Reading side-chain swaps in a minibinder for a tetratricopeptide repeat protein

The target, a tetratricopeptide repeat protein from Capnocytophaga leadbetteri: MEKELQEADAAFEKEEYEKAYIIYTKYENNLDGEQYYRLGWMYATTNATDKNFEKARIYFEKGANLNNADAMNGLGSIYRIGGNGVTQNYEKSLFWYKKAIEKGSIKAMNNLAACYYNGEGTTKDLEKAKYWYKKACEAGNQKGCDNLKKLN

The starting binder, 71 residues long: LRRRFSGPLTEEEADEVIEELMGADFSEVLEVARQIASSEGASARFVQRLYRLLFMKDNGFSPEQQERLLR

This is the structural model for those sequences.
């Protein structure tokens, strides 16, 4: 198990996603938080299975329960978008973006800012949108900087 | 883009729409995805590719990464 999971981790880093997917699914009840995030990530991006967002949500939840910030951000995105087996839900999206920020996710700062900008799950609030774009920009995220400039 | 979604698309037409949307922003892709998801004629493959594209845009993927991963 452990040797194969190390091979899966290395395969994922080399963008050999089919290899990583086969091994991660073989041991799906014994993954760490990062490995659960990666499995969910593959369902959300590379894997063309039916109801792939439902699968992504399940594994992102497992990663989030192990305090993985990227998995929390992934849940935020899944609920923001909805579809492919997931009922869209802006309240859950905001909850998970805020949790991801608490755990250090810079991507979630941009995503939360966009929710305030568009009034998704909250009243449209340009000042809160600017605040979170600025926080993302200060953390080194160029997209946050660009979005902040568009609002000024 | 609106006229492309007024009826069923072939796989080739769907591929062309996906290629065009790789250059579009999140809001444009979201509008298209929601229109297509509410229609009776869209293939499951096309719909799931639209949602995968949305996830990638929400997570800062480059257009090159989007193209490579959606193949």
């Amino acid at each position: 198990m452990e040797k194969e999971l190390q091979e899966a981790d290395a395969a994922f880093e080399k963008e050999e996603y089919e290899k990583a997917y086969i091994i991660y699914t073989k041991y799906e009840n014994n993954l760490d938080g990062e490995q659960y995030y990666r499995l969910g990530w593959m369902y959300a991006t590379t894997n063309a299975t039916d109801k792939n967002f439902e699968k992504a949500r399940i594994y992102f939840e497992k990663g989030a329960n192990l305090n993985n910030a990227d998995a929390m951000n992934g849940l935020g995105s899944i609920y923001r978008i909805g579809g492919n087996g997931v009922t869209q839900n802006y309240e859950k999206s905001l909850f998970w973006y805020k949790k991801a920020i608490e755990k250090g996710s810079i991507k979630a700062m941009n995503n939360l800012a966009a929710c305030y900008y568009n009034g998704e799950g909250t009243t449209k609030d340009l000042e809160k949108a600017k605040y979170w774009y600025k926080k993302a920009c200060e953390a080194g995220n160029q997209k946050g900087c660009d979005n902040l400039k568009k609002l000024n | 883009l609106r006229r492309r979604f007024s009826g069923p698309l072939t796989e080739e037409e769907a591929d062309e729409v996906i290629e065009e949307l790789m250059g579009a922003d999140f809001s444009e892709v979201l509008e298209v995805a929601r229109q297509i998801a509410s229609s009776e004629g869209a293939s499951a493959r096309f719909v799931q590719r639209l949602y995968r594209l949305l996830f990638m845009k929400d997570n800062g993927f480059s257009p090159e990464q989007q193209e490579r991963l959606l193949r």

The site is largely helical, with nonpolar target residues such as Trp41, Phe53 and Ile81 alongside polar ones such as Asn73, Ser77 and Arg80. Every structure and binding outcome here is computed, and none is measured. Each round makes swaps in the template, the best binder so far, and is judged against it.

Do alanine in place of Arg2, aspartate in place of Ser27 and methionine in place of Leu30 bring about stronger binding? Yes, stronger binding is predicted, and this becomes the template. Met30 reaches target Ile81, where leucine made no lasting contact. Position 2 stays off the interface, and Asp27 sits near the like-charged target Glu120. The added nonpolar contact may help, but no swap is isolated.

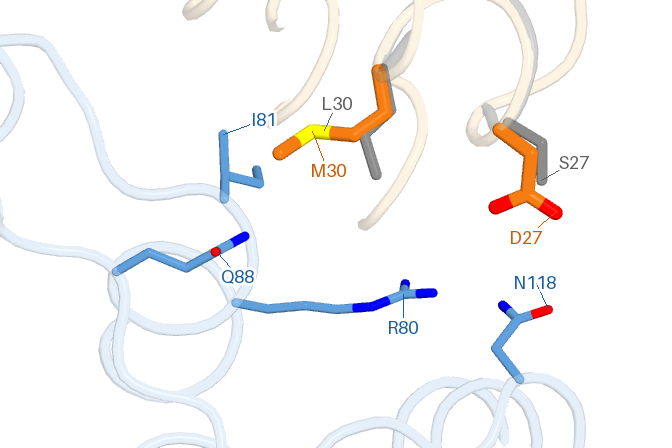
Methionine at 30 and aspartate at 27 near target Arg80, Ile81 and Asn118, with old side chains gray, new ones orange and target residues blue. Dashes in these pictures mark polar contacts in a single prediction; some don't hold up in repeat predictions, and the text doesn't count them.

Would isoleucine in place of Tyr51, lysine in place of Arg52 and arginine in place of Lys57, all in helix 3, compromise the binder's hold? Yes, the predicted hold weakens. Positions 51 and 57 keep their partners, while Lys52 trades a hydrogen bond to the target's Thr45 backbone for one to its Asn47. Binder Arg34, Gln48 and Met56 lose contacts, which may explain the cost.

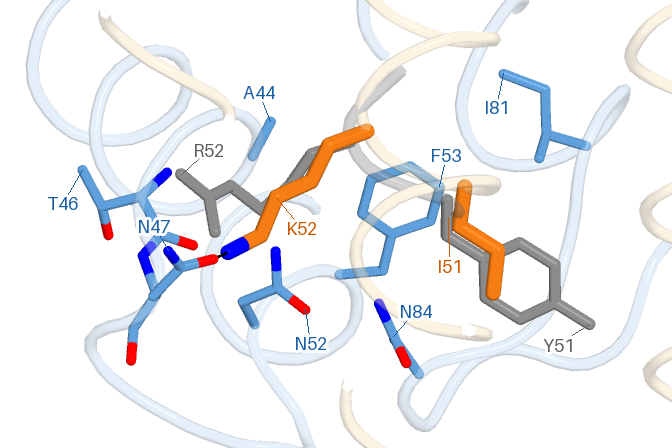
Lysine at 52 and isoleucine at 51 beside target Thr46, Asn47, Phe53 and Asn84.

Are tyrosine in place of Arg52 and histidine in place of Arg68 enhancing, neutral or detrimental for affinity? Detrimental, by prediction. Tyr52 lies against target Ala44, Thr45 and Phe53 but forfeits the backbone hydrogen bond. His68, in helix 4, loses the salt bridge to target Glu15. Either loss could matter.

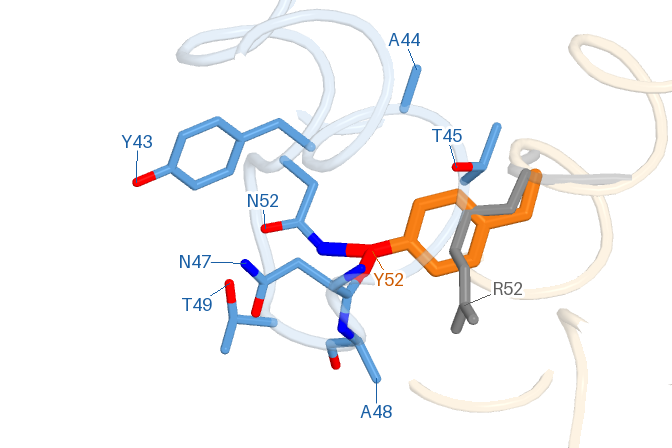
Tyrosine at 52 near target Ala44, Thr45 and Asn47.

Does tyrosine in place of Asp58 strengthen binding? No, modelled binding weakens. Aspartate, in helix 3, hydrogen-bonds to target Ser77 and Tyr97 and pairs with Arg80. Tyrosine still contacts all of them, but loses the salt bridge, the Ser77 bond and a backbone bond to target Asn111. The ring may be too bulky for this polar spot.

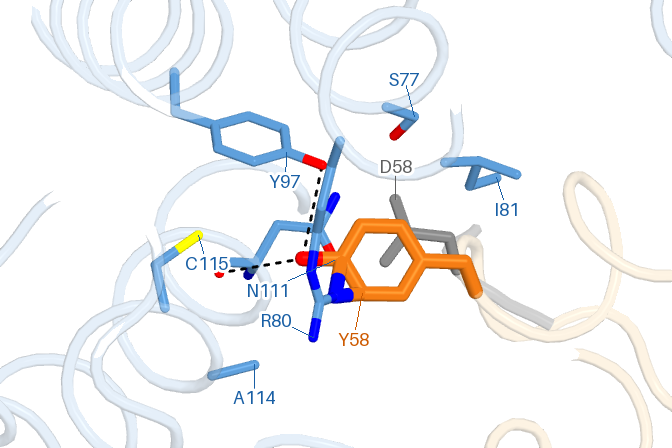
Tyrosine at 58 among target Ser77, Arg80, Tyr97 and Asn111.

Would glycine in place of Met56 and alanine in place of Leu69 loosen the hold? Yes, and the predicted loss is large. Met56 rested on target Thr45, and Leu69 on Tyr17, Trp41 and Thr46. With both trimmed, the binder takes a different pose, Ala69 just grazing target Met109 and Lys135. Lost nonpolar bulk is a plausible cause, and glycine can also destabilize a helix.

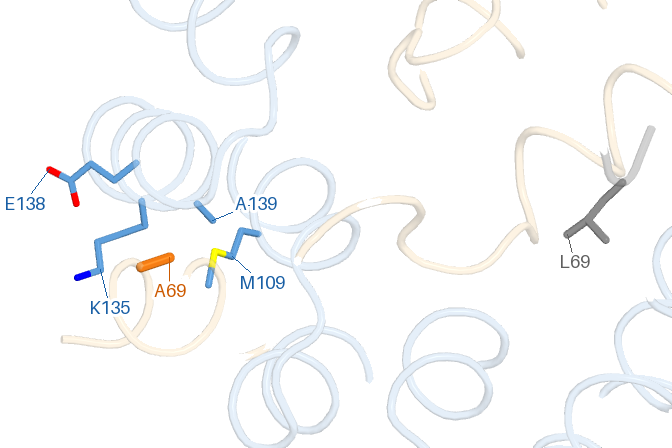
Alanine at 69 near target Met109 and Lys135, with the old binder overlaid on the new pose.

How do tyrosine in place of Leu54 and glutamate in place of Asp58 affect affinity? The prediction is strongly detrimental. Tyr54 keeps leucine's contact with target Ile81 and adds a hydrogen bond to Ser77. Glu58 bonds to target Asn73, Ser77 and Asn111 but gives up Arg80 and Tyr97, and binder Phe26 leaves Ile81. Enlarging both residues may crowd this patch.

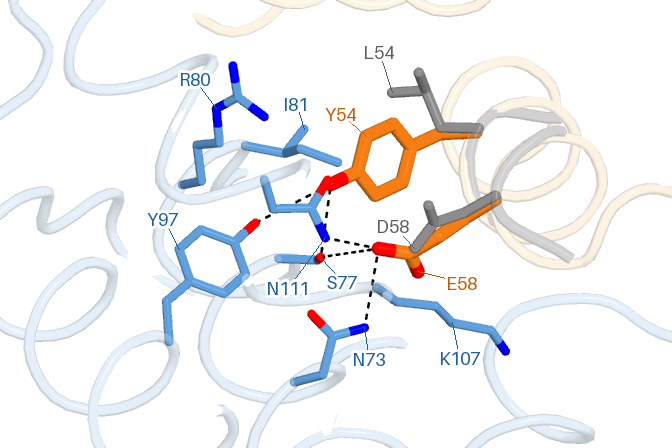
Glutamate at 58 and tyrosine at 54 near target Ser77, Arg80 and Ile81, with the old binder overlaid on the new pose.

Does glutamine in place of Arg68 improve binding? No, predicted binding about matches the template's. The salt bridge to target Glu15 fades to a glancing touch, so it seems dispensable. That points to Tyr52 as the likelier cause of the earlier loss with His68.

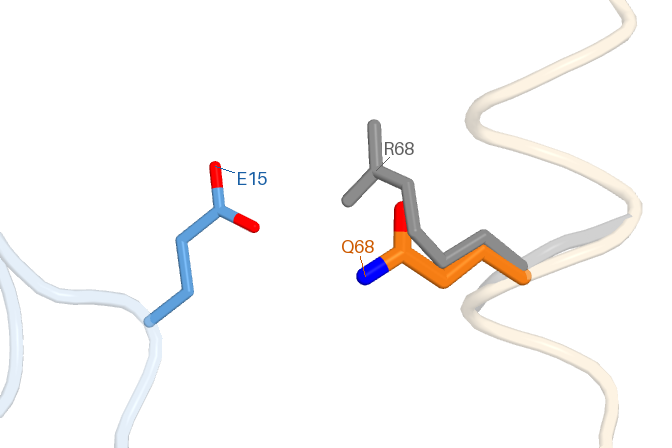
Glutamine at 68 near target Glu15.

Would arginine in place of Tyr51 and glutamine in place of Asn59 compromise the hold? Unlikely; the predicted hold tightens, and both enter the template. Arg51 keeps tyrosine's contacts with target Phe53, Gly83 and Asn84, reaches Ile81 and hydrogen-bonds to Asn84, as suits a long chain with a polar tip. Gln59 retains the bonds to target Asn73 and Ser77. Binder Gln48 also gains bonds to target Asn47, Thr49 and Asn52. Neither swap can claim sole credit.

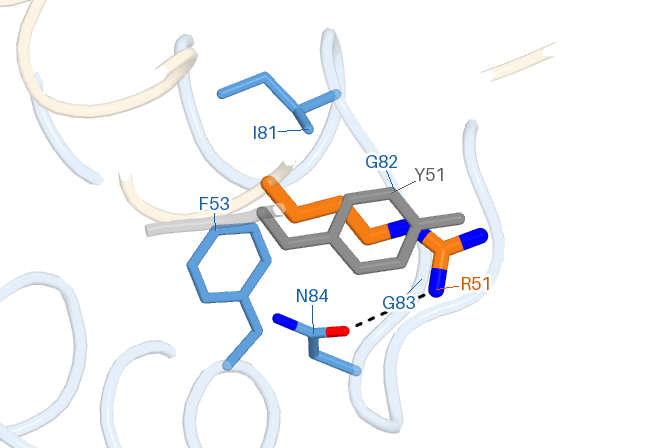
Arginine at 51 beside target Phe53, Ile81, Gly83 and Asn84.

Are arginine in place of Pro8, leucine in place of Met56 and alanine in place of Asp58 enhancing, neutral or detrimental? Neutral, as computed, so the template stands. Position 8 is off the interface, and Leu56 preserves the contact with target Thr45. Ala58 keeps only the backbone bond to target Asn111, while binder Arg34 gains a salt bridge to target Glu120. Aspartate's charge appears unnecessary.

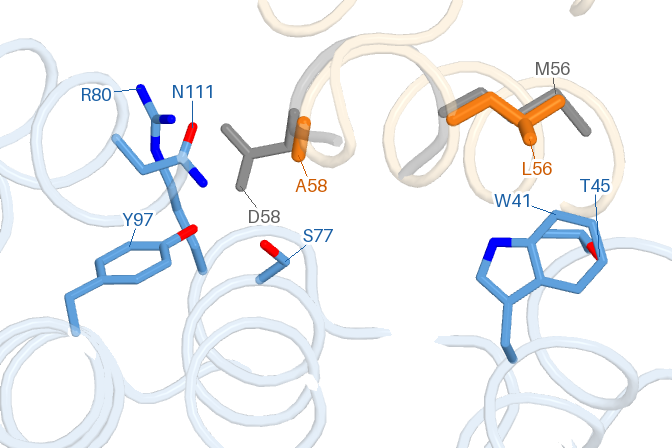
Alanine at 58 and leucine at 56 with target Thr45, Ser77, Arg80 and Asn111.

Does serine in place of Asp58 bring about stronger binding? Yes, in the prediction, and it joins the template. Serine gives up target Arg80 and Tyr97 but keeps the hydrogen bonds to Ser77 and Asn111, and binder Arg34 again pairs with target Glu120. Given the results with tyrosine, glutamate and alanine, the spot seems to prefer a small side chain that can still hydrogen-bond.

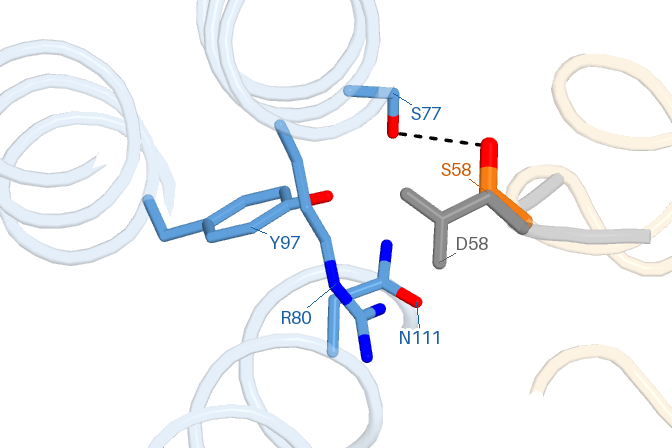
Serine at 58 near target Ser77, Arg80 and Asn111.

Would aspartate in place of Glu28 and arginine in place of Ser39 weaken the hold? Unlikely; the modelled hold stays about the same, and neither is kept. These positions, in helix 2 and a loop, make no lasting target contact before or after.

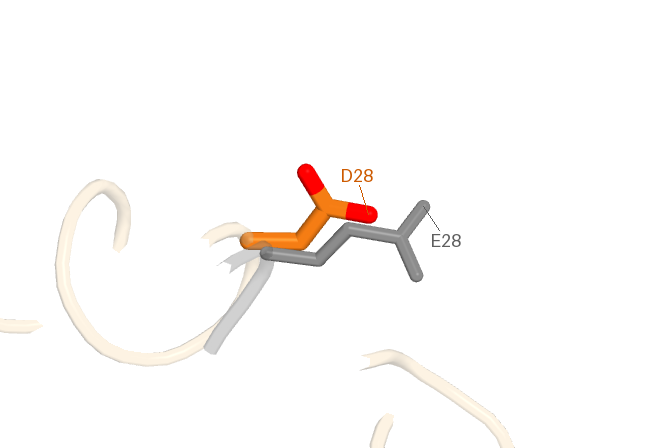
Aspartate at 28, with no target residue near enough to draw.

What do threonine in place of Asp27 and tyrosine in place of Gln59 do to affinity? They are predicted to lower it. In the current template, Asp27 pairs with target Arg80 and bonds to Asn118, and threonine keeps only the latter. Tyr59 adds contacts with target Tyr37, Asp70 and Gly74 but loses the bonds to Ser77 and Lys107. The new contacts apparently fail to repay the lost ones.

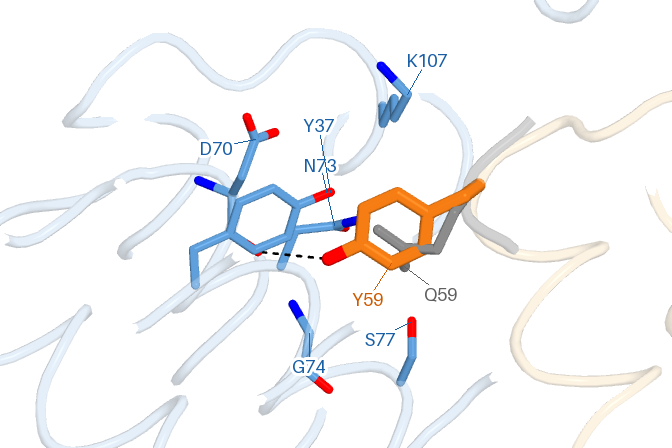
Tyrosine at 59 among target Tyr37, Asp70, Asn73, Gly74 and Lys107.

Do lysines in place of Arg51 and Leu54, with glutamate in place of Gln59, strengthen binding? No, predicted binding weakens greatly. Lys51 trades its bond to target Asn84 for one to the Gly82 backbone, and Lys54 sets a charged residue against nonpolar target Ile81. Glu59 pairs with target Lys107 but loses Ser77, while binder Asp27 and Arg34 lose their salt bridges. Poorly placed charge may be responsible.

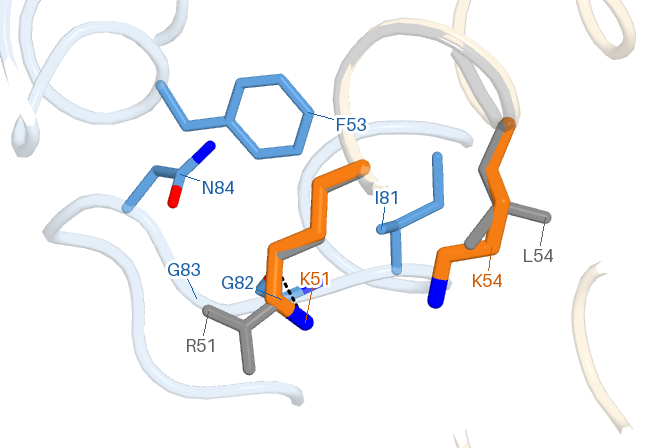
Lysines at 51 and 54 near target Phe53, Ile81 and Gly82.

Would lysine in place of Arg51, alone, compromise the hold? Probably not; the computed hold is about unchanged, and arginine stays. Lysine still lies against target Phe53 and Asn84, and it bonds to the backbone of Ile81 and Gly82. The previous round's loss therefore more likely involves Lys54, Glu59 or both.

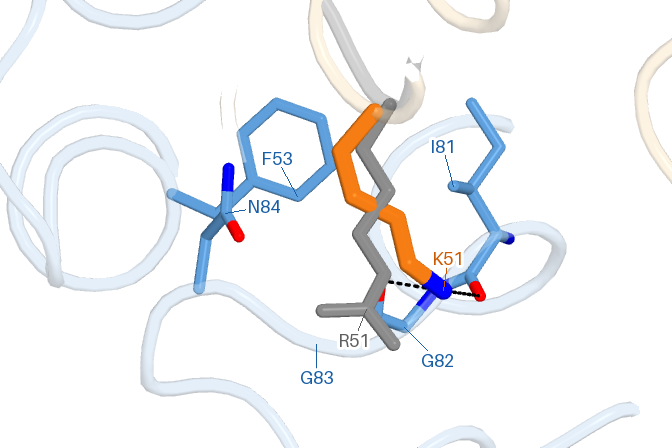
Lysine at 51 beside target Phe53, Ile81, Gly82 and Asn84.

Are leucine in place of Ala33 and tyrosine in place of Phe46 enhancing, neutral or detrimental? Neutral, by prediction, and the template is unchanged. Although they sit in the helices that meet the target, neither position makes lasting contact with it, with old or new side chains.

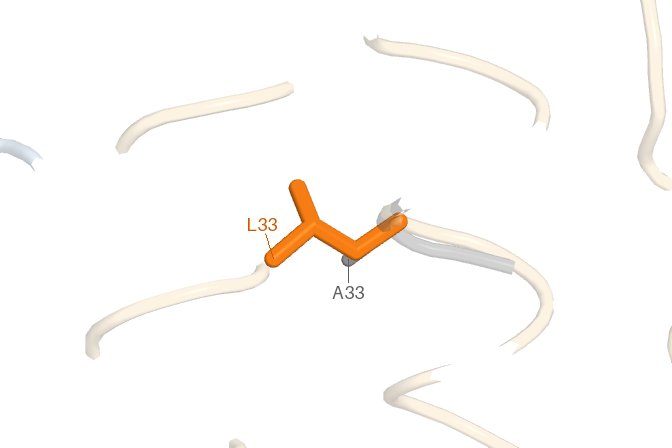
Leucine at 33, with no target residue within drawing range.

Do serine in place of Gln48 and glutamine in place of Ser58 improve binding? No, modelled binding is far weaker. Serine seems too short for Gln48's bonds to target Asn47, Thr49 and Asn52. Gln58 reaches target Tyr97 but loses the bonds to Ser77 and Asn111, and neighboring binder Gln59 loses its bonds to target Asn73 and Ser77. This fits a size limit at 58, though either swap may contribute.

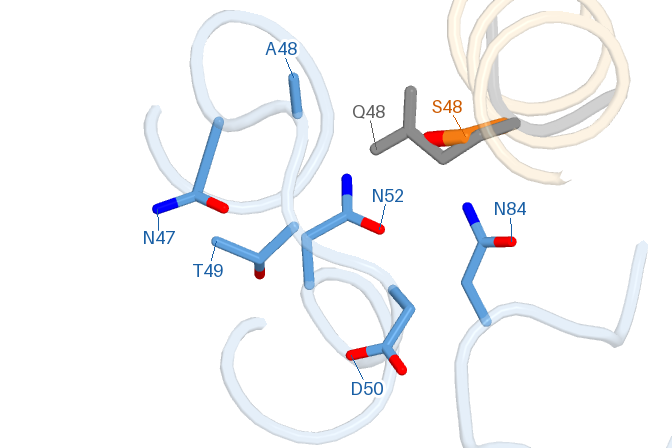
Serine at 48 near target Asn47, Ala48, Thr49 and Asn52.

Would methionine in place of Leu54 and arginine in place of Phe61 loosen the hold? Yes, a weaker hold is predicted. Met54 still meets target Ile81. Arg61, in a loop, stays against target Trp41 but loses Thr45, and binder Gln48 loses its hydrogen bonds. Phenylalanine may suit the tryptophan surface better, but the swaps are not separated.

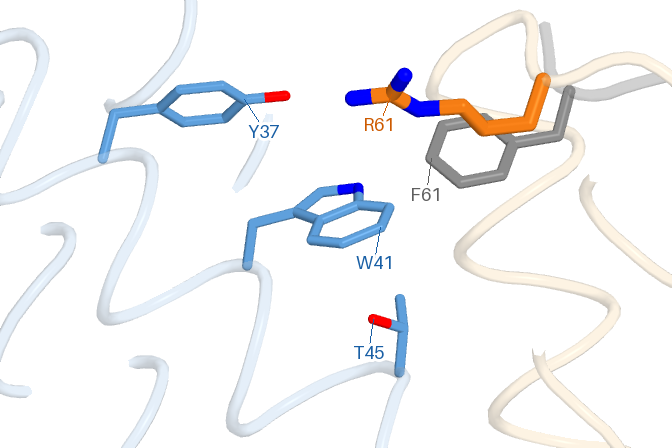
Arginine at 61 near target Tyr37, Trp41 and Thr45.

The best design is the template from round 10, carrying Ala2, Asp27, Met30, Arg51, Ser58 and Gln59. It is predicted to bind far better than the start, with a confidently modelled interface.

Its sequence: LARRFSGPLTEEEADEVIEELMGADFDEVMEVARQIASSEGASARFVQRLRRLLFMKSQGFSPEQQERLLR

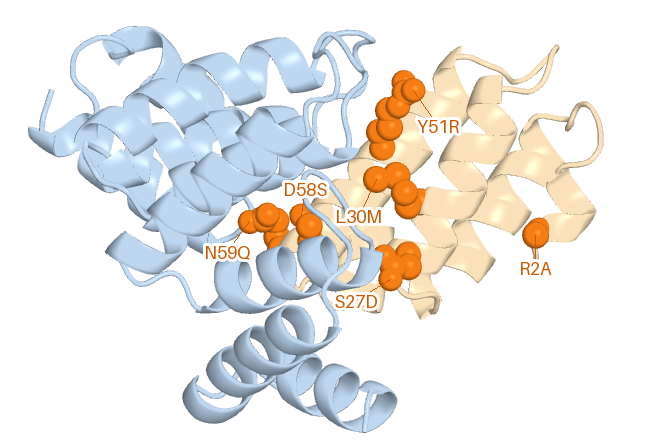
The final complex, with the target pale blue, the binder pale orange and side chains that differ from the start as orange spheres.

The predictions favor an interface built on helix 3. Binder Phe55, never swapped, nestles among target Ala44, Thr45, Phe53, Phe60 and Ile78. Around it, nonpolar side chains at binder positions 26, 30 and 54 cover target Ile81, and those at 56, 61 and 69 cover target Thr45, Trp41 and Tyr17.

Among the binder's polar positions, the predictions favor small, hydrogen-bonding serine at 58, arginine or lysine at 51, arginine at 52, and glutamines at 48 and 59. Binder Asp27 and Arg34 complement target Arg80 and Glu120, whereas the salt bridge from 68 appears optional. The clearest thing to avoid is bulk at 58. On the weaker evidence of combined swaps, the predictions also discourage shortening 48, trimming 56 and 69, replacing Leu54, and putting charge at 59 or 61.